# Fitting a nanobody to a ribonuclease P protein

This site on the ribonuclease P protein component from the Patescibacteria group poses a mixed chemical problem: positive charges, oily side chains and exposed backbone lie close together. A binder has to cover the oily parts without leaving the polar groups stripped of water and short of partners.

Target sequence: MSLKISCLTKGKDFDQIFKCGRSYYSSYFGLKILPSQTETSRLGIVISGKVSKKARERNQLKRRIREFFRLEIGKLKPGYDFLVIALPGAADKKYRDMVALLRQSLDRLKLLK

Starting nanobody sequence: EVQLVESGGGLVQPGGSLRLSCAASGFTFKIYIDSWVRQAPGKGLEWIGRIEPYDITYYNPSLKSLVTISRDNSKNTLYLQMNSLRAEDTATYYCARQVPGPDGVIDLNVLKANYWGQGTTVTVSS

Computed backbone of the complex, before any changes:
Amino acid sequence: MSLKISCLTKGKDFDQIFKCGRSYYSSYFGLKILPSQTETSRLGIVISGKVSKKARERNQLKRRIREFFRLEIGKLKPGYDFLVIALPGAADKKYRDMVALLRQSLDRLKLLK
Amino acid sequence: EVQLVESGGGLVQPGGSLRLSCAASGFTFKIYIDSWVRQAPGKGLEWIGRIEPYDITYYNPSLKSLVTISRDNSKNTLYLQMNSLRAEDTATYYCARQVPGPDGVIDLNVLKANYWGQGTTVTVSS
């Protein structure tokens, strides 16, 4: 699932700015949450170009992030779309370390039940 | 002590290009989001785009092909490159910086930005 950021539209309607979500940056991941315009939460993943030049590593990291959210979605408050931004060093993290950082980020954003 | 100062505005002919600068000083935050916003005469604020940690950029879709936001961390300076300028690009251009609150969270609404520059005026006219 891919999330597109749509906080702002054309500059005539500044009310869309108030629909921008919130973000939290840990050491290796940025996490943004936006109010969902649908009943179904969506997940977007952006791998920074500084994370890895190897497509295999970027795809593996993307799969691990998706797996985390697939397993955790039932434990999260509904009504939000998520955007995960992998930062330099993220590809070198063990799965457990990635999980800890993502759960910390979700906790700071008040999304854990 | 904490300041954002825009510069680089002025008169430019239609079709021209211009690079605006926003110099930041007095900040101690490691994590922040910088935005460019403009206001044409008699109009509301229009968000142009933002640059986030690790130089990840987002743009207003209506302006995406016309602008580029970049940052030089060694000079603590934010840039807005504008190309193919038109009369409707006449506006005062502002930079804004959003920083984390006590919980480490940044509200992405640019209207809640903690710091704003004074603006620099761009006039596109023959």
């Amino acid at each position: 699932m891919s999330l597109k950021i749509s906080c702002l539209t054309k500059g005539k309607d500044f009310d869309q700015i108030f629909k921008c979500g919130r973000s939290y940056y840990s050491s290796y991941f940025g996490l943004k949450i936006l109010p969902s315009q649908t009943e179904t939460s969506r997940l977007g993943i952006v791998i920074s170009g500084k994370v890895s030049k190897k497509a295999r590593e970027r795809n593996q990291l993307k799969r691990r992030i998706r797996e985390f959210f697939r397993l955790e979605i039932g434990k999260l408050k509904p009504g939000y779309d998520f955007l995960v931004i992998a930062l330099p060093g993220a590809a070198d993290k063990k799965y457990r370390d990635m999980v800890a950082l993502l759960r910390q980020s979700l906790d700071r954003l008040k999304l854990l039940k | 002590e904490v300041q954002l100062v825009e510069s680089g505005g002025g008169l430019v002919q239609p079709g021209g290009s211009l690079r605006l600068s926003c110099a930041a000083s007095g900040f101690t935050f490691k994590i922040y989001i910088d935005s460019w916003v403009r206001q044409a005469p008699g109009k509301g604020l229009e968000w142009i785009g933002r640059i986030e940690p690790y130089d990840i950029t987002y743009y207003n879709p209506s302006l995406k092909s016309l602008v580029t936001i970049s940052r030089d961390n060694s000079k603590n300076t934010l840039y807005l490159q504008m190309n193919s300028l038109r009369a409707e690009d006449t506006a005062t251009y502002y930079c804004a910086r959003q920083v984390p609150g006590p919980d480490g969270v940044i509200d992405l609404n640019v209207l809640k930005a903690n710091y704003w520059g004074q603006g620099t005026t761009v006039t596109v006219s023959s």

Every structure and binding effect described here is computed, not measured. Numbering runs sequentially along each chain, not by an antibody scheme. All edits are in the binder, and each variant is made from the best design so far.

## Glutamate 52 to glutamine, aspartate 103 to methionine

With these edits, does the binder become less sticky toward the target? Yes, it is predicted to be far less sticky. Binder Glu52, in the CDR2 loop, starts with a hydrogen bond to target Tyr25 and a salt bridge to target Lys32, which neutral glutamine cannot form. Binder Asp103, in CDR3, only grazes the target. The variant has no reliable modelled placement, so the cause remains uncertain.

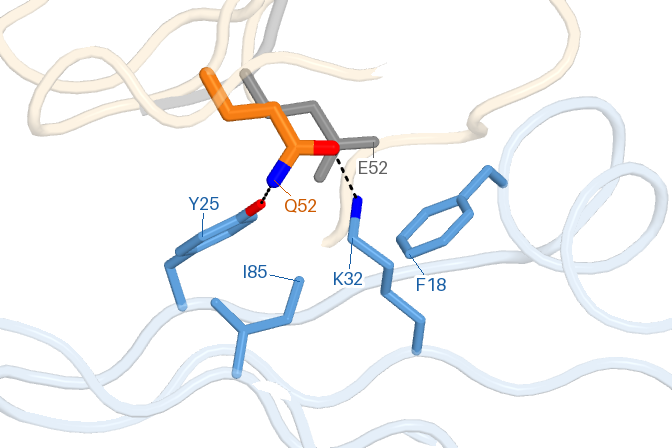
Glutamate 52 to glutamine near target Tyr25 and Lys32, with the old side chain gray, the new one orange and target residues blue. These views use one predicted model apiece and draw its polar contacts as dashes; the text goes by what most predictions agree on, which may be fewer bonds.

## Glutamate 52 to isoleucine, proline 53 to isoleucine

Does this variant gain or lose affinity? It loses a great deal of predicted affinity. Binder Ile52 rests against target Tyr25 but gives up both polar bonds, while position 53 trades target Tyr25 for Leu87. The oily contacts apparently do not repay these losses.

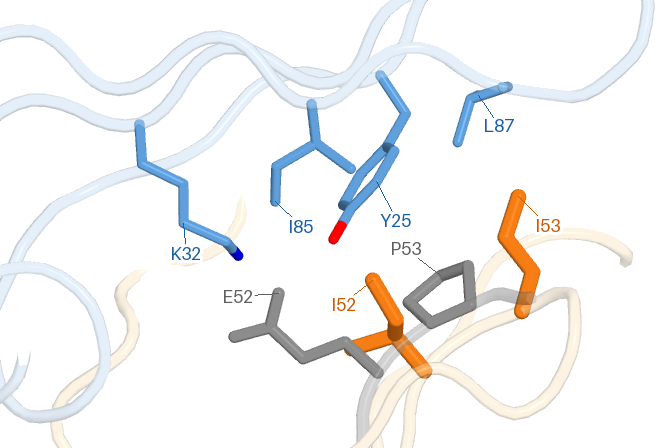
Glutamate 52 and proline 53 to isoleucine, with target Tyr25, Lys32 and Leu87.

## Tyrosine 54 to phenylalanine, leucine 108 to aspartate

If this variant were made, would it lose grip? No, its grip is predicted to tighten, and both edits carry forward. Either ring at 54 lies against target Leu87 and Pro88. Binder Asp108 keeps leucine's backbone bond to target Gly21, adding hydrogen bonds to target Arg22 and Ser23 and a salt bridge to Lys32. A carboxylate plausibly suits this polar, positive spot, though its effect is not isolated.

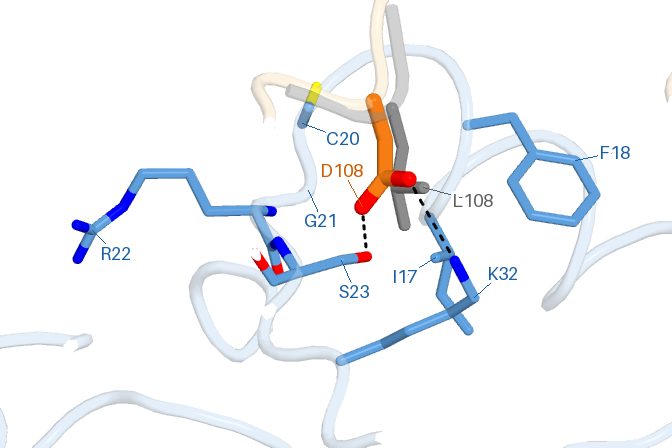
Leucine 108 to aspartate, with target Gly21, Arg22, Ser23 and Lys32.

## Proline 53 to glutamate, aspartate 107 to arginine

Would these edits be expected to raise or lower binding? Lower it sharply, most likely. Position 53 still meets target Tyr25, but the binder shifts. Binder Asp107 only brushes target Gly21, whereas its replacement lies against target Arg22. Bringing like charges together may hurt, as may losing proline's rigidity.

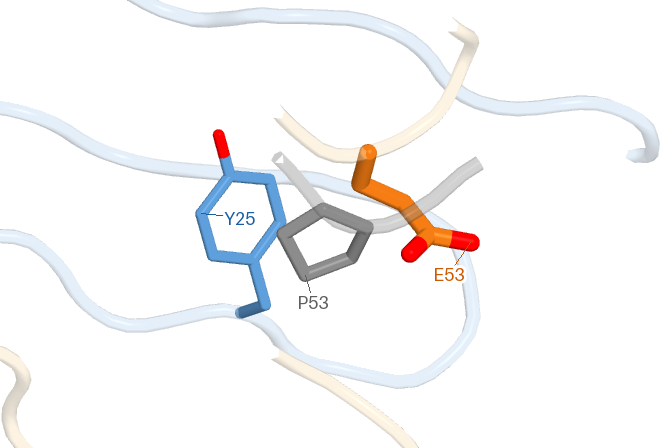
Proline 53 to glutamate, with target Tyr25.

## Glutamate 52 to glutamine, proline 53 to tyrosine

Does this pair make the binder less sticky? Yes, much less sticky in the prediction. Binder Gln52 keeps the hydrogen bond to target Tyr25 but loses the salt bridge to Lys32. Binder Tyr53 reaches target Leu87 as well as Tyr25, seemingly without making up the difference.

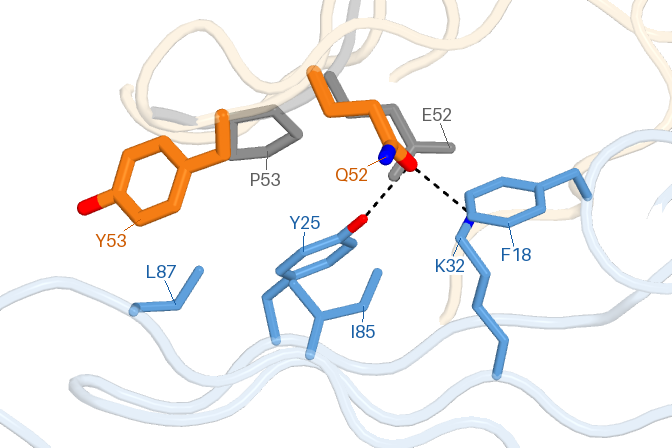
Glutamate 52 to glutamine and proline 53 to tyrosine, with target Tyr25, Lys32 and Leu87.

## Phenylalanine 54 to methionine, asparagine 109 to serine

Is affinity gained or lost here? Neither; predicted affinity is about the same, and the edits are not kept. Binder Met54 retains target Leu87 and Pro88 and adds Lys50. Binder Ser109 loses contact with target Lys19 but preserves the backbone bond to Phe18, so the interface changes little.

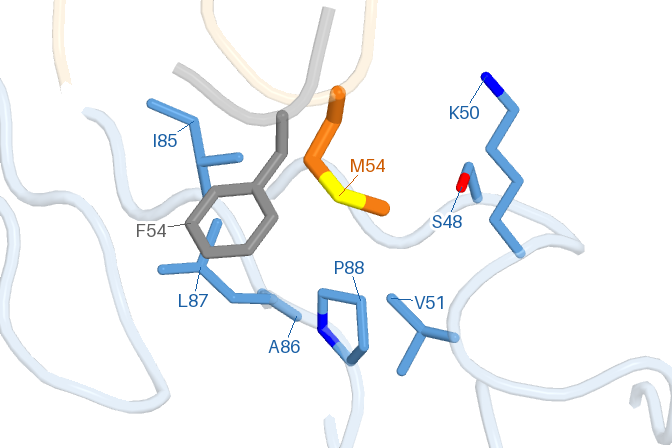
Phenylalanine 54 to methionine, with target Lys50, Leu87 and Pro88.

## Isoleucine 106 to glutamate, aspartate 108 to threonine

Would this variant lose its grip? Yes, its computed grip loosens greatly, and no dependable arrangement emerges. Beforehand, binder Ile106 and Asp108 pair their backbones with target Ser23 and Gly21. Threonine cannot supply the charge that meets target Lys32, and either edit might unsettle the pairing.

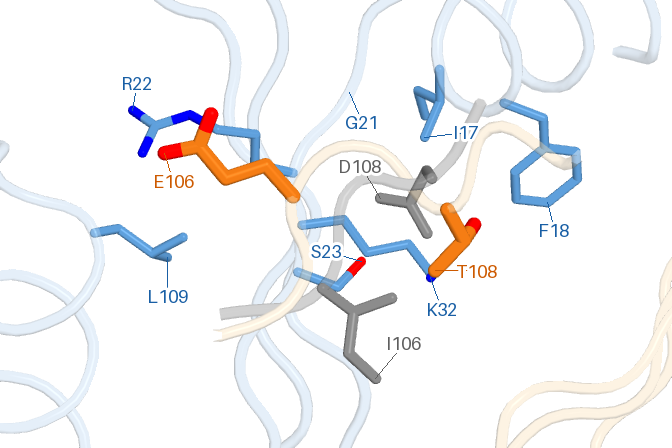
Isoleucine 106 to glutamate and aspartate 108 to threonine, overlaid on the earlier pose, with target Gly21, Ser23 and Lys32.

## Proline 53 to methionine, aspartate 108 to leucine

Should we expect binding to rise or fall? It is expected to fall. Binder Met53 maintains contact with target Tyr25. Binder Leu108 holds the backbone bond to target Gly21 but forfeits aspartate's other hydrogen bonds and salt bridge, suggesting that filling this space is not enough.

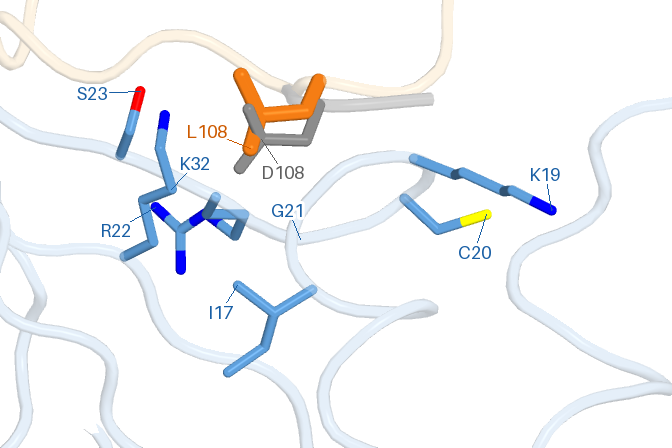
Aspartate 108 to leucine, with target Gly21, Ser23 and Lys32.

## Phenylalanine 54 to tryptophan, valine 105 to proline

Is the binder less sticky with these edits? Yes, far less by prediction. Beforehand, binder Phe54 touches target Leu87 and Pro88, and binder Val105 touches target Arg22 and Leu109. Tryptophan may be too bulky, or proline may distort CDR3, but the modelled complex is too uncertain to tell.

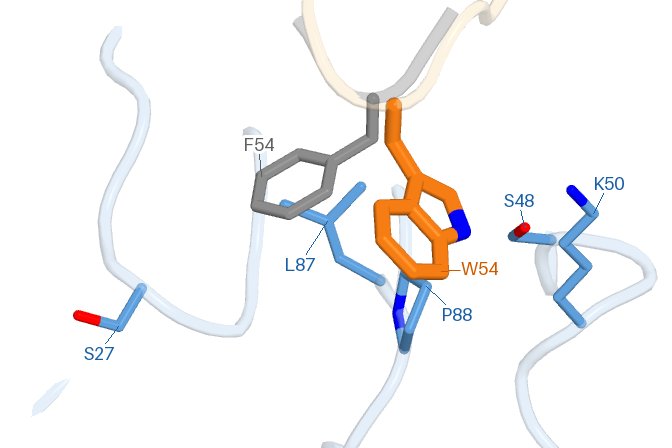
Phenylalanine 54 to tryptophan, overlaid on the earlier pose, with target Leu87 and Pro88.

## Proline 53 to phenylalanine, valine 105 to tryptophan, isoleucine 106 to glutamine, asparagine 109 to tyrosine

Does this combination gain or lose affinity? Predicted affinity drops steeply. All four original residues contact the target, with 106 and 109 bonding to the backbone of target Ser23 and Phe18. Three new aromatic side chains could crowd the interface, although no trustworthy structure shows this.

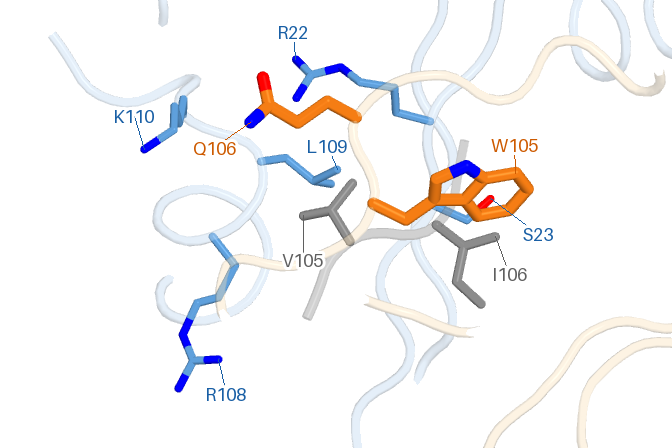
Valine 105 to tryptophan and isoleucine 106 to glutamine, overlaid on the earlier pose, with target Arg22, Ser23 and Leu109.

## Glycine 104 to leucine, asparagine 109 to leucine

Would two leucines loosen the grip? Yes, the predicted grip loosens severely, leaving the binder's placement unclear. Binder Gly104 only skims target Ser23 and Tyr24, but may permit a bend that leucine resists. The second edit may disturb binder Asn109's contacts with target Phe18 and Lys19.

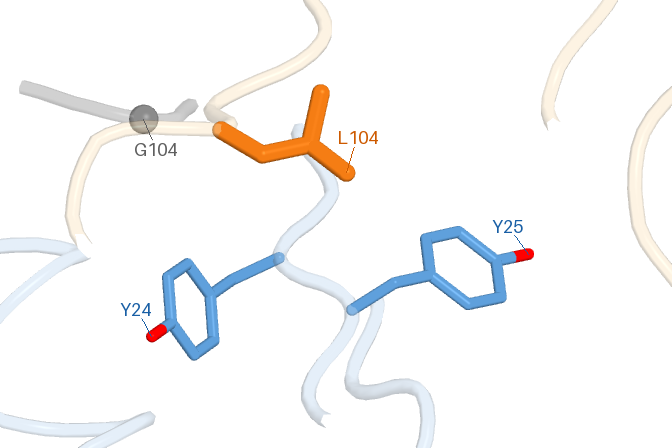
Glycine 104 to leucine, with target Tyr24 and Tyr25.

## Phenylalanine 29 to serine, phenylalanine 54 to glycine

Would these edits raise or lower predicted binding? Raise it, and both carry forward. Position 29, in CDR1, has no lasting target contact either way. Binder Gly54 gives up most of the contact with target Leu87 and Pro88, while binder Ile106 gains contact with target Tyr25. These contacts do not clearly explain the improvement.

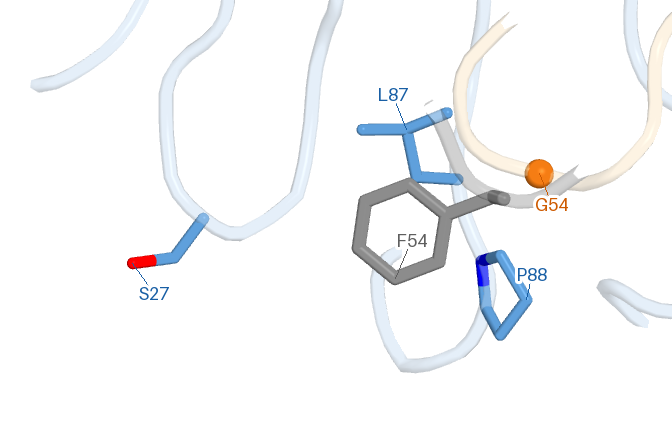
Phenylalanine 54 to glycine, with target Ser27, Leu87 and Pro88.

## Glutamate 52 to valine, aspartate 55 to tryptophan, aspartate 108 to valine, asparagine 109 to methionine

Does the binder become less sticky? Yes, its computed stickiness falls a long way. Three salt bridges vanish: from binder 52 and 108 to target Lys32, and from binder 55 to target Lys50. The binder shifts and none of the new residues holds a steady contact, suggesting that this positive surface needs some acidic partners.

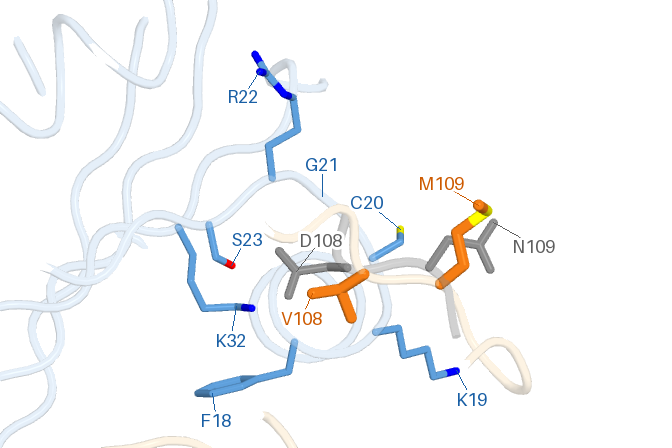
Aspartate 108 to valine and asparagine 109 to methionine, with target Phe18, Ser23 and Lys32.

## Lysine 30 to proline, glutamate 52 to phenylalanine, glutamine 98 to asparagine, valine 110 to isoleucine

Does this variant gain or lose affinity? It gains predicted affinity, and all four edits carry forward. The binder shifts, and its Phe52 lies against target Phe18 and Lys32 in place of glutamate's polar bonds. A ring can suit both another ring and lysine's hydrocarbon stem.

Binder Val110 scarcely reaches target Phe18, but Ile110 forms a backbone bond with target Lys19. Binder Arg50 leaves the like charge of target Lys32 and bonds to the backbone of target Phe18 and Lys19. Positions 30 and 98 make no steady contact. The rearrangement may explain why losing glutamate is tolerated here, but no single edit can take the credit.

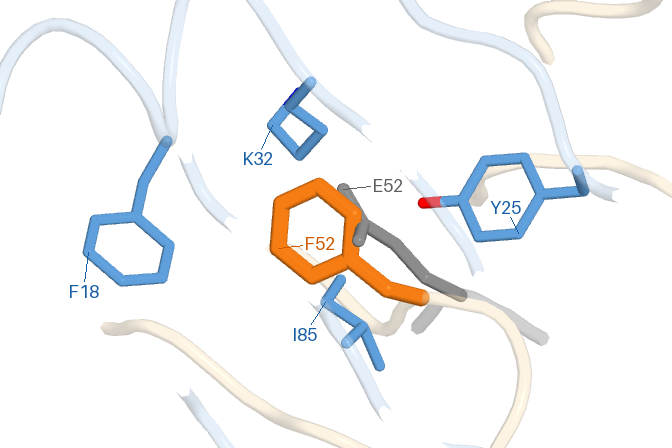
Glutamate 52 to phenylalanine, with target Phe18, Tyr25 and Lys32.

## Phenylalanine 52 to tyrosine, aspartate 108 to isoleucine

If this variant were made, would it lose grip? Yes, its modelled grip is far looser. Binder Tyr52 adds a hydrogen bond to target Phe18's backbone but leaves Lys32. Binder Ile108 loses the bonds to target Ser23 and Lys32, so the lysine is deprived of both partners, a plausible cost.

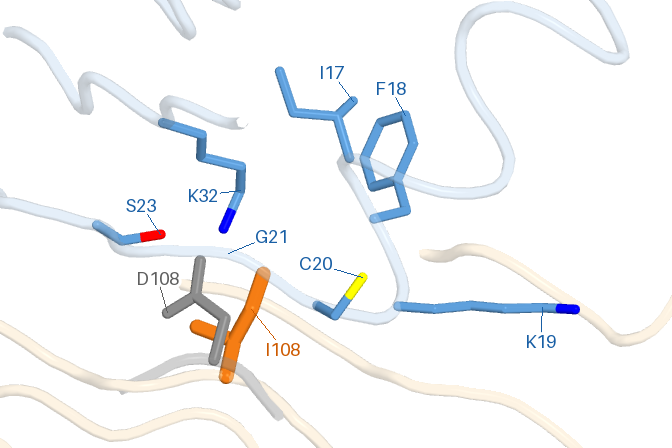
Aspartate 108 to isoleucine, with target Gly21, Ser23 and Lys32.

## Phenylalanine 52 to isoleucine, isoleucine 106 to asparagine

Would this pair be expected to raise or lower binding? Lower it, most likely. Binder Ile52 touches target Ile85 instead of Phe18 and Lys32. Binder Asn106 keeps the backbone bond to target Ser23 but loses Tyr25. Either loss of packing could be responsible.

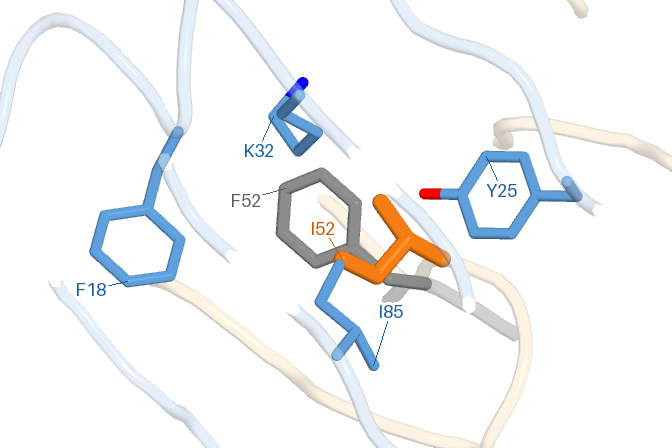
Phenylalanine 52 to isoleucine, with target Phe18, Lys32 and Ile85.

## Phenylalanine 52 to aspartate, isoleucine 106 to asparagine

Is this variant less sticky? Yes, it is predicted to be much less sticky, even though binder Asp52 bonds to target Tyr25 and Lys32. Binder Asn106 behaves as in the previous variant, so the larger drop points to aspartate. The ring's packing is gone and binder Arg50 again sits near target Lys32, which may offset the salt bridge.

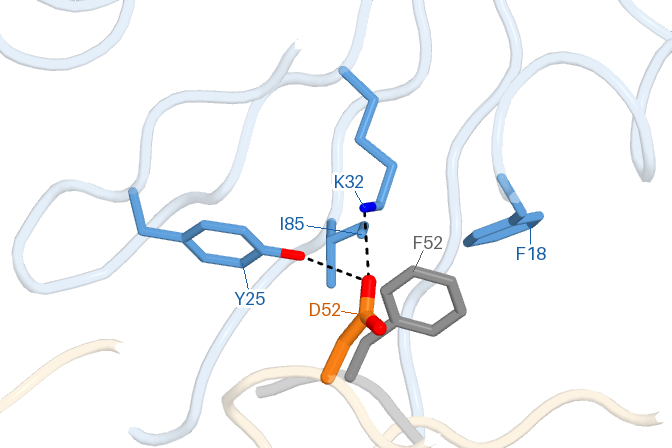
Phenylalanine 52 to aspartate, with target Phe18, Tyr25 and Lys32.

## Valine 105 to tryptophan, aspartate 108 to lysine

Is affinity gained or lost with these edits? Predicted affinity is lost, by a wide margin. Binder Trp105 keeps valine's contacts and adds target Ser23, Tyr24 and Ile33. However, binder Lys108 loses the bonds to target Gly21, Ser23 and Lys32. The charge reversal probably outweighs any benefit of extra packing.

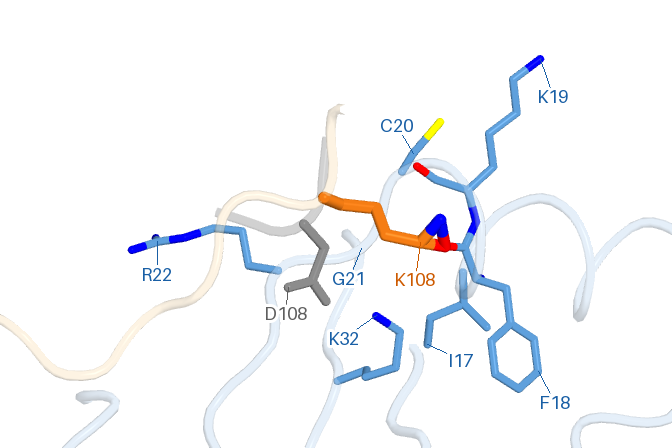
Aspartate 108 to lysine, with target Gly21, Arg22 and Lys32.

## What this target wants

The best design overall is predicted to bind far better than the start. It carries Ser29, Pro30, Phe52, Gly54, Asn98, Asp108 and Ile110.

Final sequence: EVQLVESGGGLVQPGGSLRLSCAASGFTSPIYIDSWVRQAPGKGLEWIGRIFPGDITYYNPSLKSLVTISRDNSKNTLYLQMNSLRAEDTATYYCARNVPGPDGVIDDNILKANYWGQGTTVTVSS

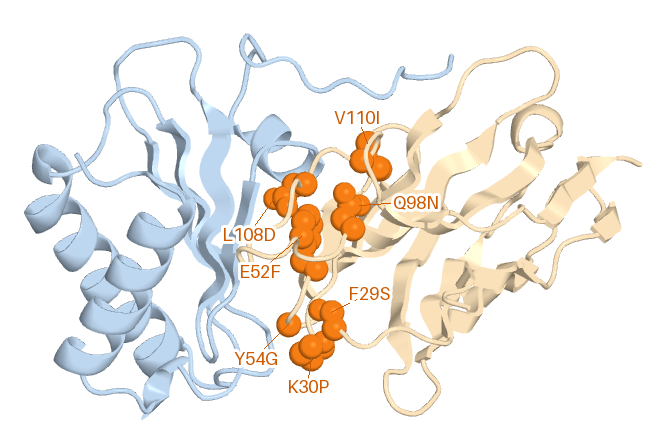
The final complex, with the target pale blue, the binder pale orange and side chains that differ from the start as orange spheres.

The predictions favor a CDR3 whose backbone at 106, 108 and 110 pairs with target Ser23, Gly21 and Lys19. The most consistent side-chain preference is aspartate at 108, meeting target Ser23 and Lys32: every variant replacing it fares worse, though always alongside other edits. Nearby, binder Val105 and Ile106 supply modest oily contacts.

In CDR2, the favored arrangement puts phenylalanine at 52 against target Phe18 and Lys32, proline at 53 against target Tyr25, and aspartate at 55 beside target Lys50. Position 54 needs no large side chain. The predictions discourage positive charges at 107 or 108, stripping the acidic residues together, and crowding CDR3 with bulky groups.